# Fitting a nanobody to a helical surface of a terminase

The binder covers a largely helical surface of a terminase from Deinococci. Leucine and valine side chains offer nonpolar contact there, among acidic, basic and amide groups that can form salt bridges and hydrogen bonds. The binder is a 126-residue nanobody, and all three of its complementarity-determining loops (CDR1, CDR2 and CDR3) reach this surface.

The target sequence, which may be a single domain of the protein: MKELITTEQLQQGLKHYRRIARQDMLRAAETPHPDAFLKHAESRREVYALLGEHAEANDTQAVITRALELYRNLPFVTGTPEHEHPDIKGQENALENFFLLVGLDPKTRREARSKRVKLGDTP

The starting binder: EVQLQASGGGLVQAGGSLRLSCAASGRSLYVRNLAWFRQAPGKEREFVTAIKAIDGSTSYTDSVKGRFTISRDNAKNTVYLEMNSLKPEDTAVYYCATGSPRYSGRVGYESGYDYWGQGTQVTVSS

Here is the predicted structure of the unmutated complex.
Amino acid sequence: MKELITTEQLQQGLKHYRRIARQDMLRAAETPHPDAFLKHAESRREVYALLGEHAEANDTQAVITRALELYRNLPFVTGTPEHEHPDIKGQENALENFFLLVGLDPKTRREARSKRVKLGDTP
Amino acid sequence: EVQLQASGGGLVQAGGSLRLSCAASGRSLYVRNLAWFRQAPGKEREFVTAIKAIDGSTSYTDSVKGRFTISRDNAKNTVYLEMNSLKPEDTAVYYCATGSPRYSGRVGYESGYDYWGQGTQVTVSS
């Protein structure tokens, strides 16, 4: 098994991502689609907050396991315009950024993505 | 902005069952804490049940344990409250609420939630 970053290193990375999302929220009015941009950034911030909260009482592997569960269960949204489902896109983006932070094997990420149910198949 | 629409209330005899629904629009509830509160006439609004986003764990106020079940359907962006073995003291307006996962330590308090439904009336007759 590949050596994992510590929970402290994980928290530092999540803090960095949260800061970026907050800055995006603050500048959303300057973008072409402010409401969609804001929802995307807010959703990223909330995912990072959730993962940071989980890391307070759990090791890095447990946080990875939880993030994979969240990712597998996230509704899949195909090829939609920027302002359709920006919240779901933000949640997806945040989880994928977290996988990069922890060095998750790309095969594992792809397998988790392939199991997602398309939005609309469960209205 | 999130809009929450609670429904499914009504009049039921003691011992009966109801299922409340709360559908959200404007934002996905997926990574948010979800709760039901209730307010009986002349009383303060009180916590009934919640689901935490961080681990999916549920909590219930003592008077409803074993009778009420909270659940969520992420694809429908909806939270439910199944109420069984209803008693007259369950009579109240029931409110759904959602809150940021950062407030997972406060799911039993109104301060843990930033969006609220307008409520649905549940009346349990003797």

Residues are numbered sequentially along each chain, not by an antibody convention. None of these binders has been made or assayed; structures and binding effects alike are computed. Each candidate carries one change and is compared with the reference, the best design so far, which at first is the starting binder.

## Y30→F

Y30→F, compared with the reference, is predicted to preserve affinity for the target. In CDR1, Y30 lies against target L70, N73 and L74 and hydrogen-bonds to the L70 backbone. Phenylalanine lacks the hydroxyl for that bond, but keeps the packing and adds target Q91. In the binder's framework, N74 gains contacts with target N73 and P75, and A75 with target G120. Either the hydroxyl matters little or the new contacts offset its loss. The reference keeps Y30.

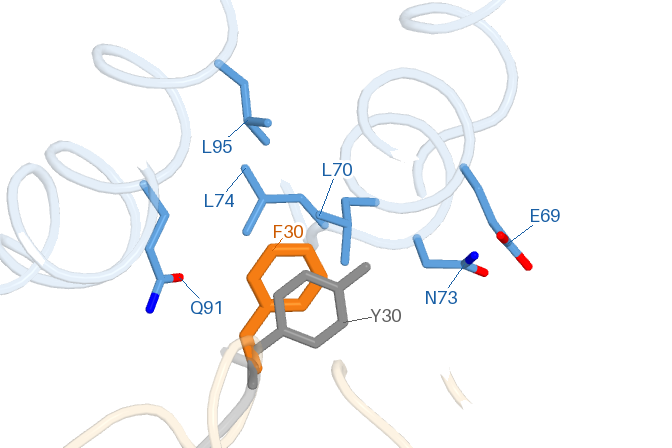
Y30→F, with the old side chain in gray, the new one in orange, and target residues including L70, N73, L74 and Q91 in blue. Only one of the repeated predictions is pictured each time, with dashes for its possible hydrogen bonds; a bond that most other predictions lack is treated as absent in the text.

## P101→Y

If P101→Y goes ahead, the reference is expected to remain the better binder. P101, in CDR3, rests on target E46 and L50. Tyrosine replaces its compact, backbone-restraining ring with a projecting phenol. The candidate cannot be placed reliably on the target, so there are no new contacts to explain the loss, and the change is dropped.

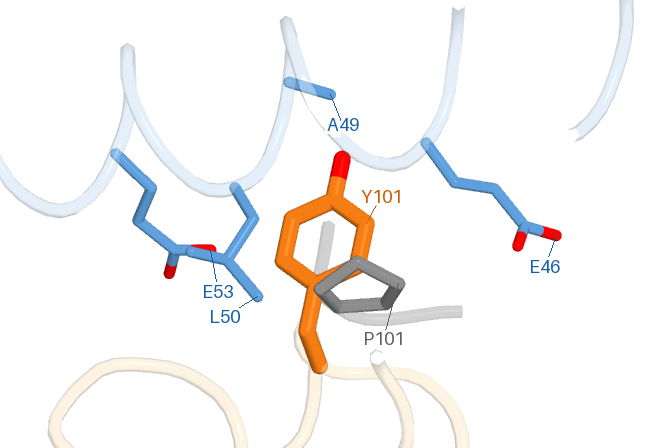
P101→Y beside target E46, A49, L50 and E53.

## R27→F

R27→F in the binder is expected to lower affinity sharply. R27, in CDR1, forms salt bridges with target E42 and E46, which an uncharged ring cannot do. The candidate's binding position is uncertain, but a reasonable inference is that the starting arrangement relies on this charge pairing. R27 stays.

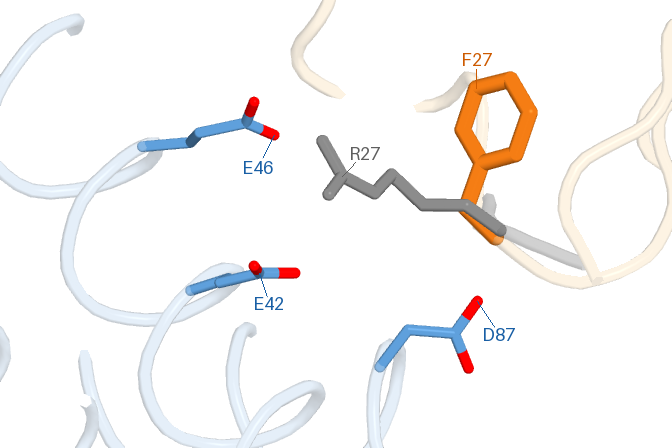
R27→F with target E42, E46 and D87.

## P101→I

P101→I versus the reference: weaker, by prediction. Isoleucine might seem a natural partner for target L50, which the proline touches, yet no dependable model of the complex emerges. Nonpolar character alone apparently does not satisfy this site, and losing proline's restraint on the loop may carry a cost. The reference is unchanged.

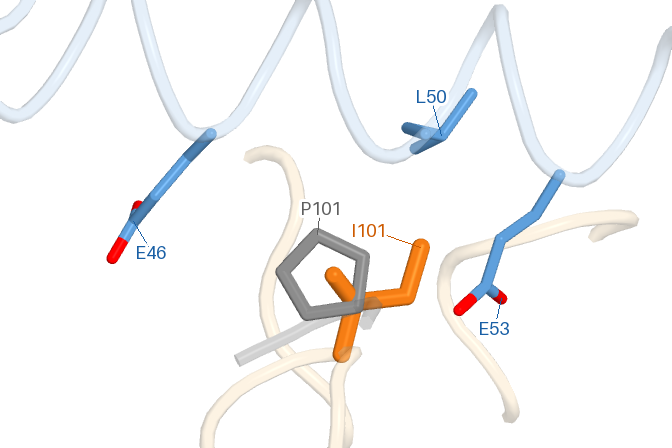
P101→I near target E46, L50 and E53.

## V31→K

Carrying V31→K, the binder is predicted to attach much less firmly. V31, in CDR1, sits against target V47 and L50. Where the lysine would settle is unclear, but a charged amine is costly to remove from water, and these nonpolar neighbors would probably offer nothing in return. Valine is retained.

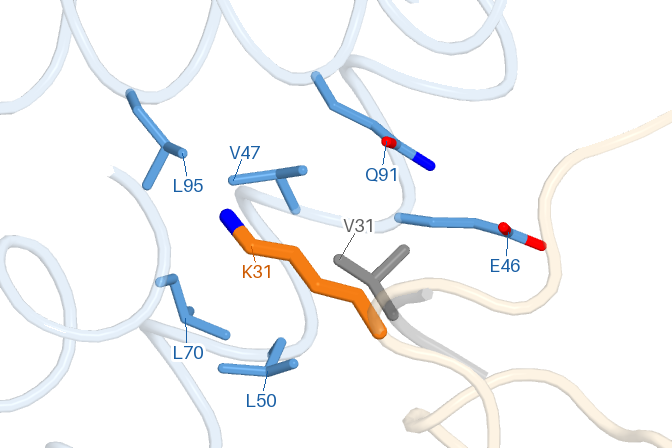
V31→K laid onto the reference's pose, among target E46, V47, L50 and L70.

## S28→G

After S28→G, the binder shows a computed loss in affinity relative to the reference. S28, in CDR1, leans on target D87 and hydrogen-bonds to it through the binder's backbone. Glycine could in principle keep that bond, but it removes the side chain and makes a loop more flexible. Either effect might be responsible, as the candidate has no well-defined placement. The change is set aside.

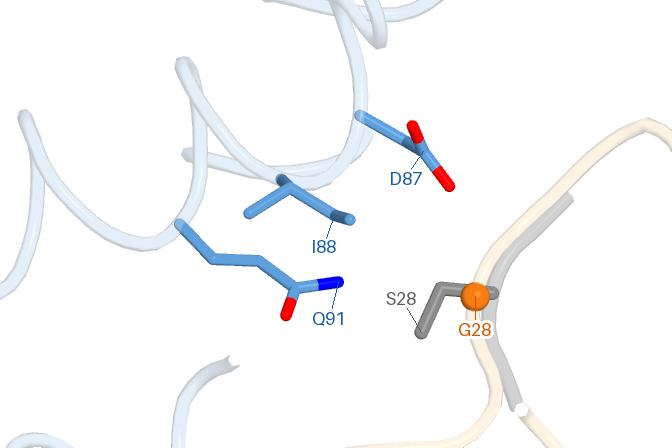
S28→G beside target D87, I88 and Q91.

## Y30→W

Y30→W, compared with the reference, is predicted to reduce affinity. Tyrosine and phenylalanine both fit against target L70, N73 and L74, whereas tryptophan yields no trustworthy bound structure. Its fused rings may be too bulky for this patch, and the change is not kept.

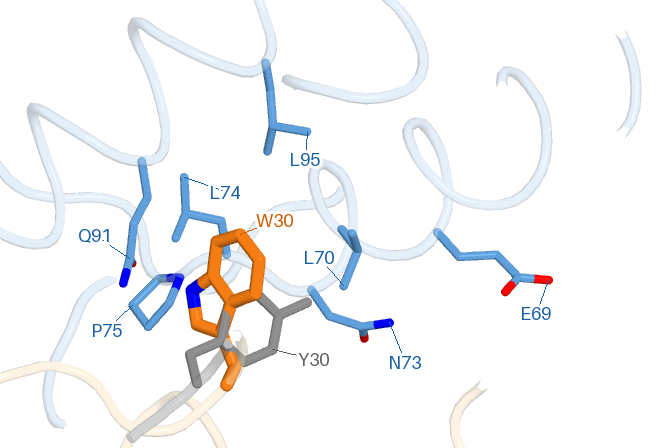
Y30→W with target L70, N73, L74, P75 and Q91.

## S28→P

If S28→P goes ahead, the reference is predicted to be the better binder by a wide margin. Proline has no backbone NH to donate and restricts the shape of a loop, so it may disrupt the backbone hydrogen bond to target D87. The modeled complex is too uncertain to confirm this. With glycine also disfavored, serine seems to suit the local geometry, and it stays.

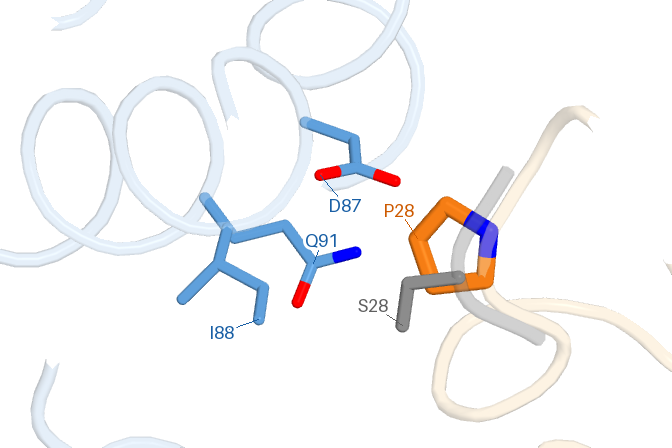
S28→P near target D87, I88 and Q91.

## G56→F

G56→F in the binder is expected to leave affinity essentially intact. G56, in CDR2, only grazes target R66, while phenylalanine packs against it. Elsewhere, binder E1 comes close to the like-charged target E42. Repulsion may cancel the added packing, or both may be minor. More contact does not guarantee a predicted gain, and the reference keeps glycine.

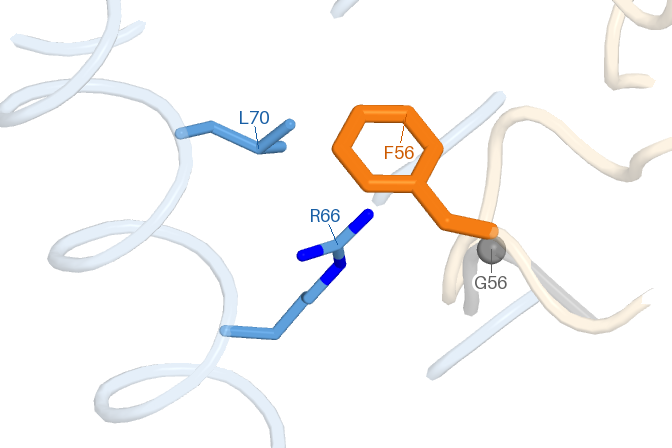
G56→F beside target R66 and L70.

## R32→I

R32→I versus the reference: weaker predicted binding. R32, in CDR1, forms a salt bridge with target E46, and isoleucine has neither the charge nor the reach to replace it. The candidate's own contacts cannot be established, but the result suggests, as at binder position 27, that this acidic patch favors a positive partner. R32 is retained.

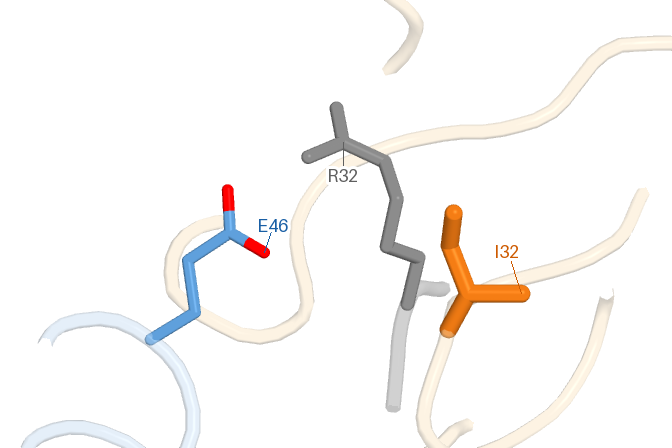
R32→I with target E46.

## P101→W

Carrying P101→W, the binder is predicted to attach far more firmly. Where proline rests on target E46 and L50, tryptophan stretches along the helix over A49, L50 and E53 and hydrogen-bonds to E46. An indole combines a broad nonpolar face with an NH donor. Because tyrosine and isoleucine both fare worse than proline, the benefit probably comes from this particular shape and donor position more than from bulk or hydrophobicity in general.

The whole binder also shifts. Its framework N74 gains a hydrogen bond to the backbone of target N73 and packs against target P75, while its A75 pairs backbone to backbone with target G120. These contacts also accompany Y30→F without a net benefit, so they are unlikely to explain the gain alone. Meanwhile, binder R27 loses its salt bridges to target E42 and E46, and binder S28 its backbone bond to target D87. Contacts that seem important in one arrangement can thus be traded away in another. This candidate becomes the reference.

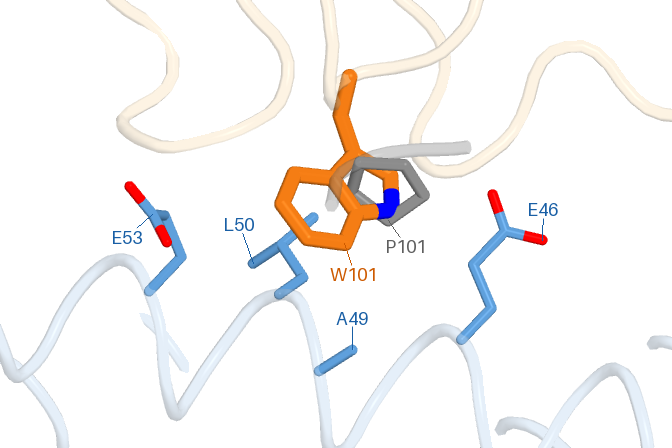
P101→W against target E46, A49, L50 and E53.

## Y30→R

After Y30→R, the binder shows a large computed loss in affinity. In the new reference, Y30 still bonds to the backbone of target L70 and lies against L70, L74 and Q91. The arginine candidate cannot be positioned with confidence. Placing a charge beside the target's leucines is a likely cause of the loss, and the change is discarded.

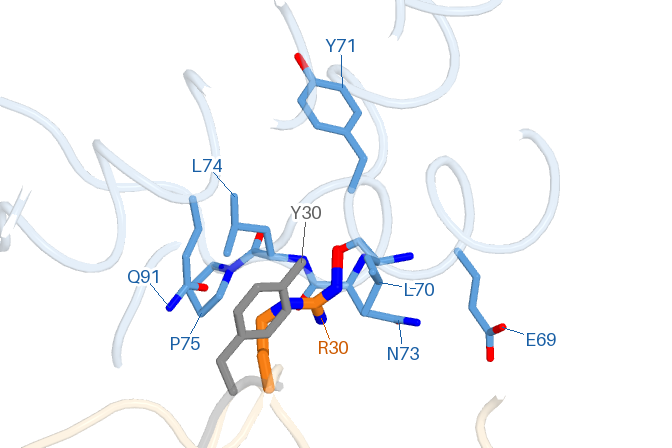
Y30→R among target L70, N73, L74 and Q91.

## Y30→L

Y30→L, compared with the reference, is predicted to enhance affinity. Leucine gives up the hydrogen bond to target L70 but keeps the packing with L70, L74 and Q91 and adds N73. Nearby, binder S28 recovers its backbone bond to target D87 and gains a hydrogen bond to Q91, although binder N74 loses its contact with target P75. A smaller, branched hydrocarbon may fit the target's leucines better than a ring does, letting CDR1 settle. This candidate, with both L30 and W101, becomes the reference.

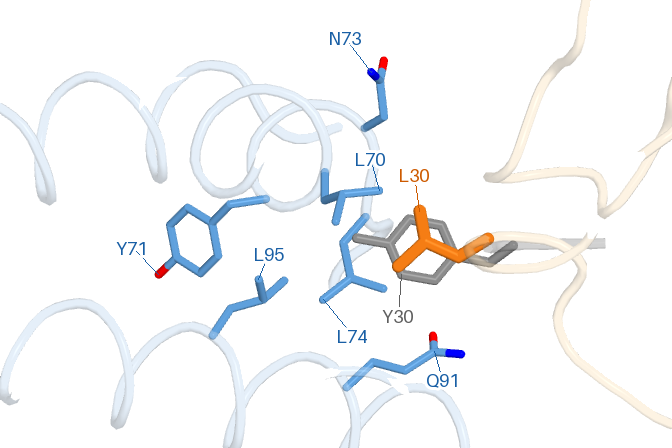
Y30→L among target L70, N73, L74, Q91 and L95.

## W101→P

If W101→P goes ahead, the reference is expected to be much the better binder. The restored proline packs only against target L50, without tryptophan's reach to A49 and E53 or its bond to E46. Binder R27 regains its salt bridges and binder V31 meets target L70. However, the binder loses the packing of I54 on target L50, the bond from N74 to target N73, and a salt bridge from R102 to target E46. The reversal indicates that L30 cannot make up for the tryptophan, which stays.

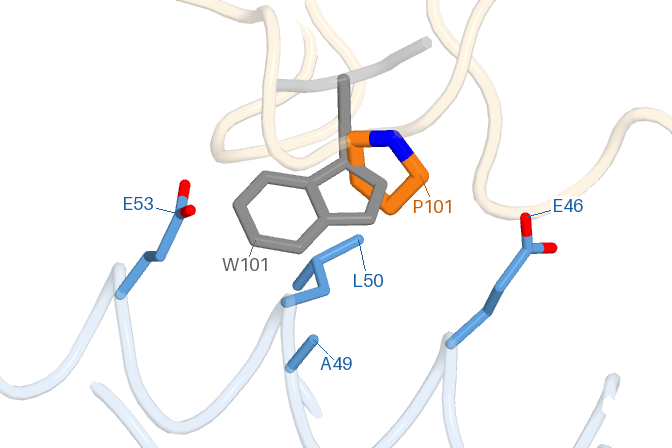
W101→P beside target E46, A49, L50 and E53.

## I54→T

I54→T in the binder is expected to lower affinity greatly. I54, in CDR2, nestles against target L50, E53 and H54, and its backbone hydrogen-bonds to target H54 and R66. Threonine, smaller and more polar, keeps the backbone bonds but loses the packing. Binder W101 and R102 also lose their polar links to target E46. Since I54 and W101 both touch target L50 and E53, the isoleucine may help hold CDR3 in position. It is retained.

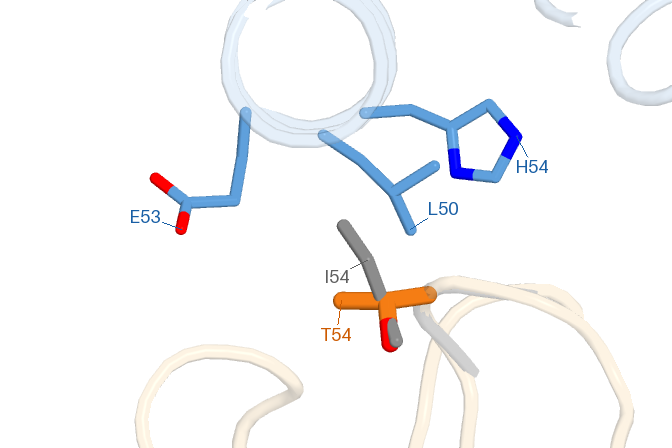
I54→T with target L50, E53 and H54.

## L30→A

L30→A versus the reference: weaker, as modeled. Leucine packs against target L70, N73, L74 and Q91, whereas alanine's methyl group only brushes L70, L74 and Q91. Binder I54 also loses its contact with target L50. The site apparently needs enough hydrocarbon to fill it, so the reference keeps leucine.

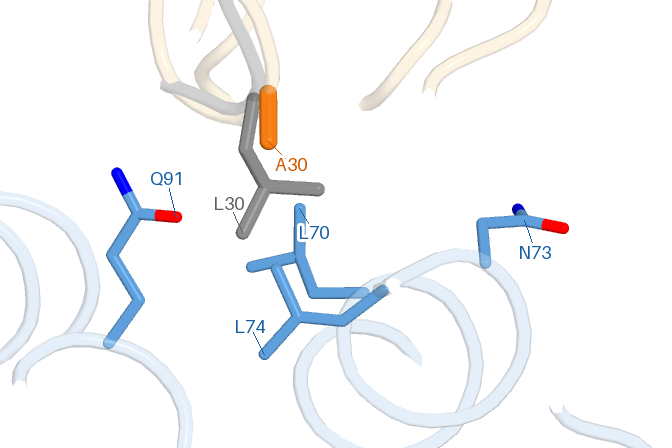
L30→A near target L70, N73, L74 and Q91.

## Y30→L with P101→W

The best design overall carries Y30→L and P101→W. It is predicted to bind far more strongly than the starting binder, and its interface is modeled with confidence.

The final binder: EVQLQASGGGLVQAGGSLRLSCAASGRSLLVRNLAWFRQAPGKEREFVTAIKAIDGSTSYTDSVKGRFTISRDNAKNTVYLEMNSLKPEDTAVYYCATGSWRYSGRVGYESGYDYWGQGTQVTVSS

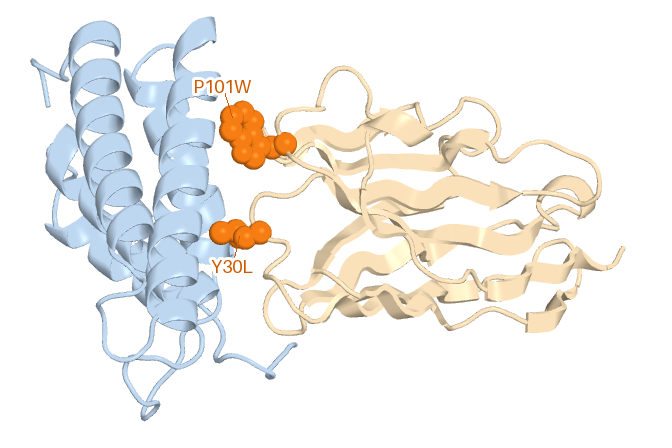
The whole final complex, with the target in pale blue, the binder in pale orange, and the side chains from Y30→L and P101→W as orange spheres.

## What this target wants from a binder

The predictions favor close nonpolar packing around target L50, supplied by binder W101, I54 and V31. Tryptophan at 101 both covers the helix and bonds to target E46, and proline, tyrosine and isoleucine all fall short of it. Position 54 favors a nonpolar side chain large enough to pack, since backbone bonds alone appear insufficient. Against target L70 and L74, binder position 30 does best with a medium-sized hydrocarbon, leucine. Tyrosine and phenylalanine are tolerated, while tryptophan seems too large and alanine too small.

Around this core, the predictions favor serine at binder position 28, next to target D87 and Q91, and positive charge near target E46. Binder R102 provides that salt bridge in the final model, while the evidence for keeping R27 and R32 comes from the starting arrangement. Backbone bonds from CDR2 to target R66, and framework contacts with target N73, G120 and T122, extend the modeled interface. The changes to avoid, by these predictions, are a positive charge at binder position 30 or 31, glycine or proline at 28, threonine at 54, and nonpolar replacements for the CDR1 arginines.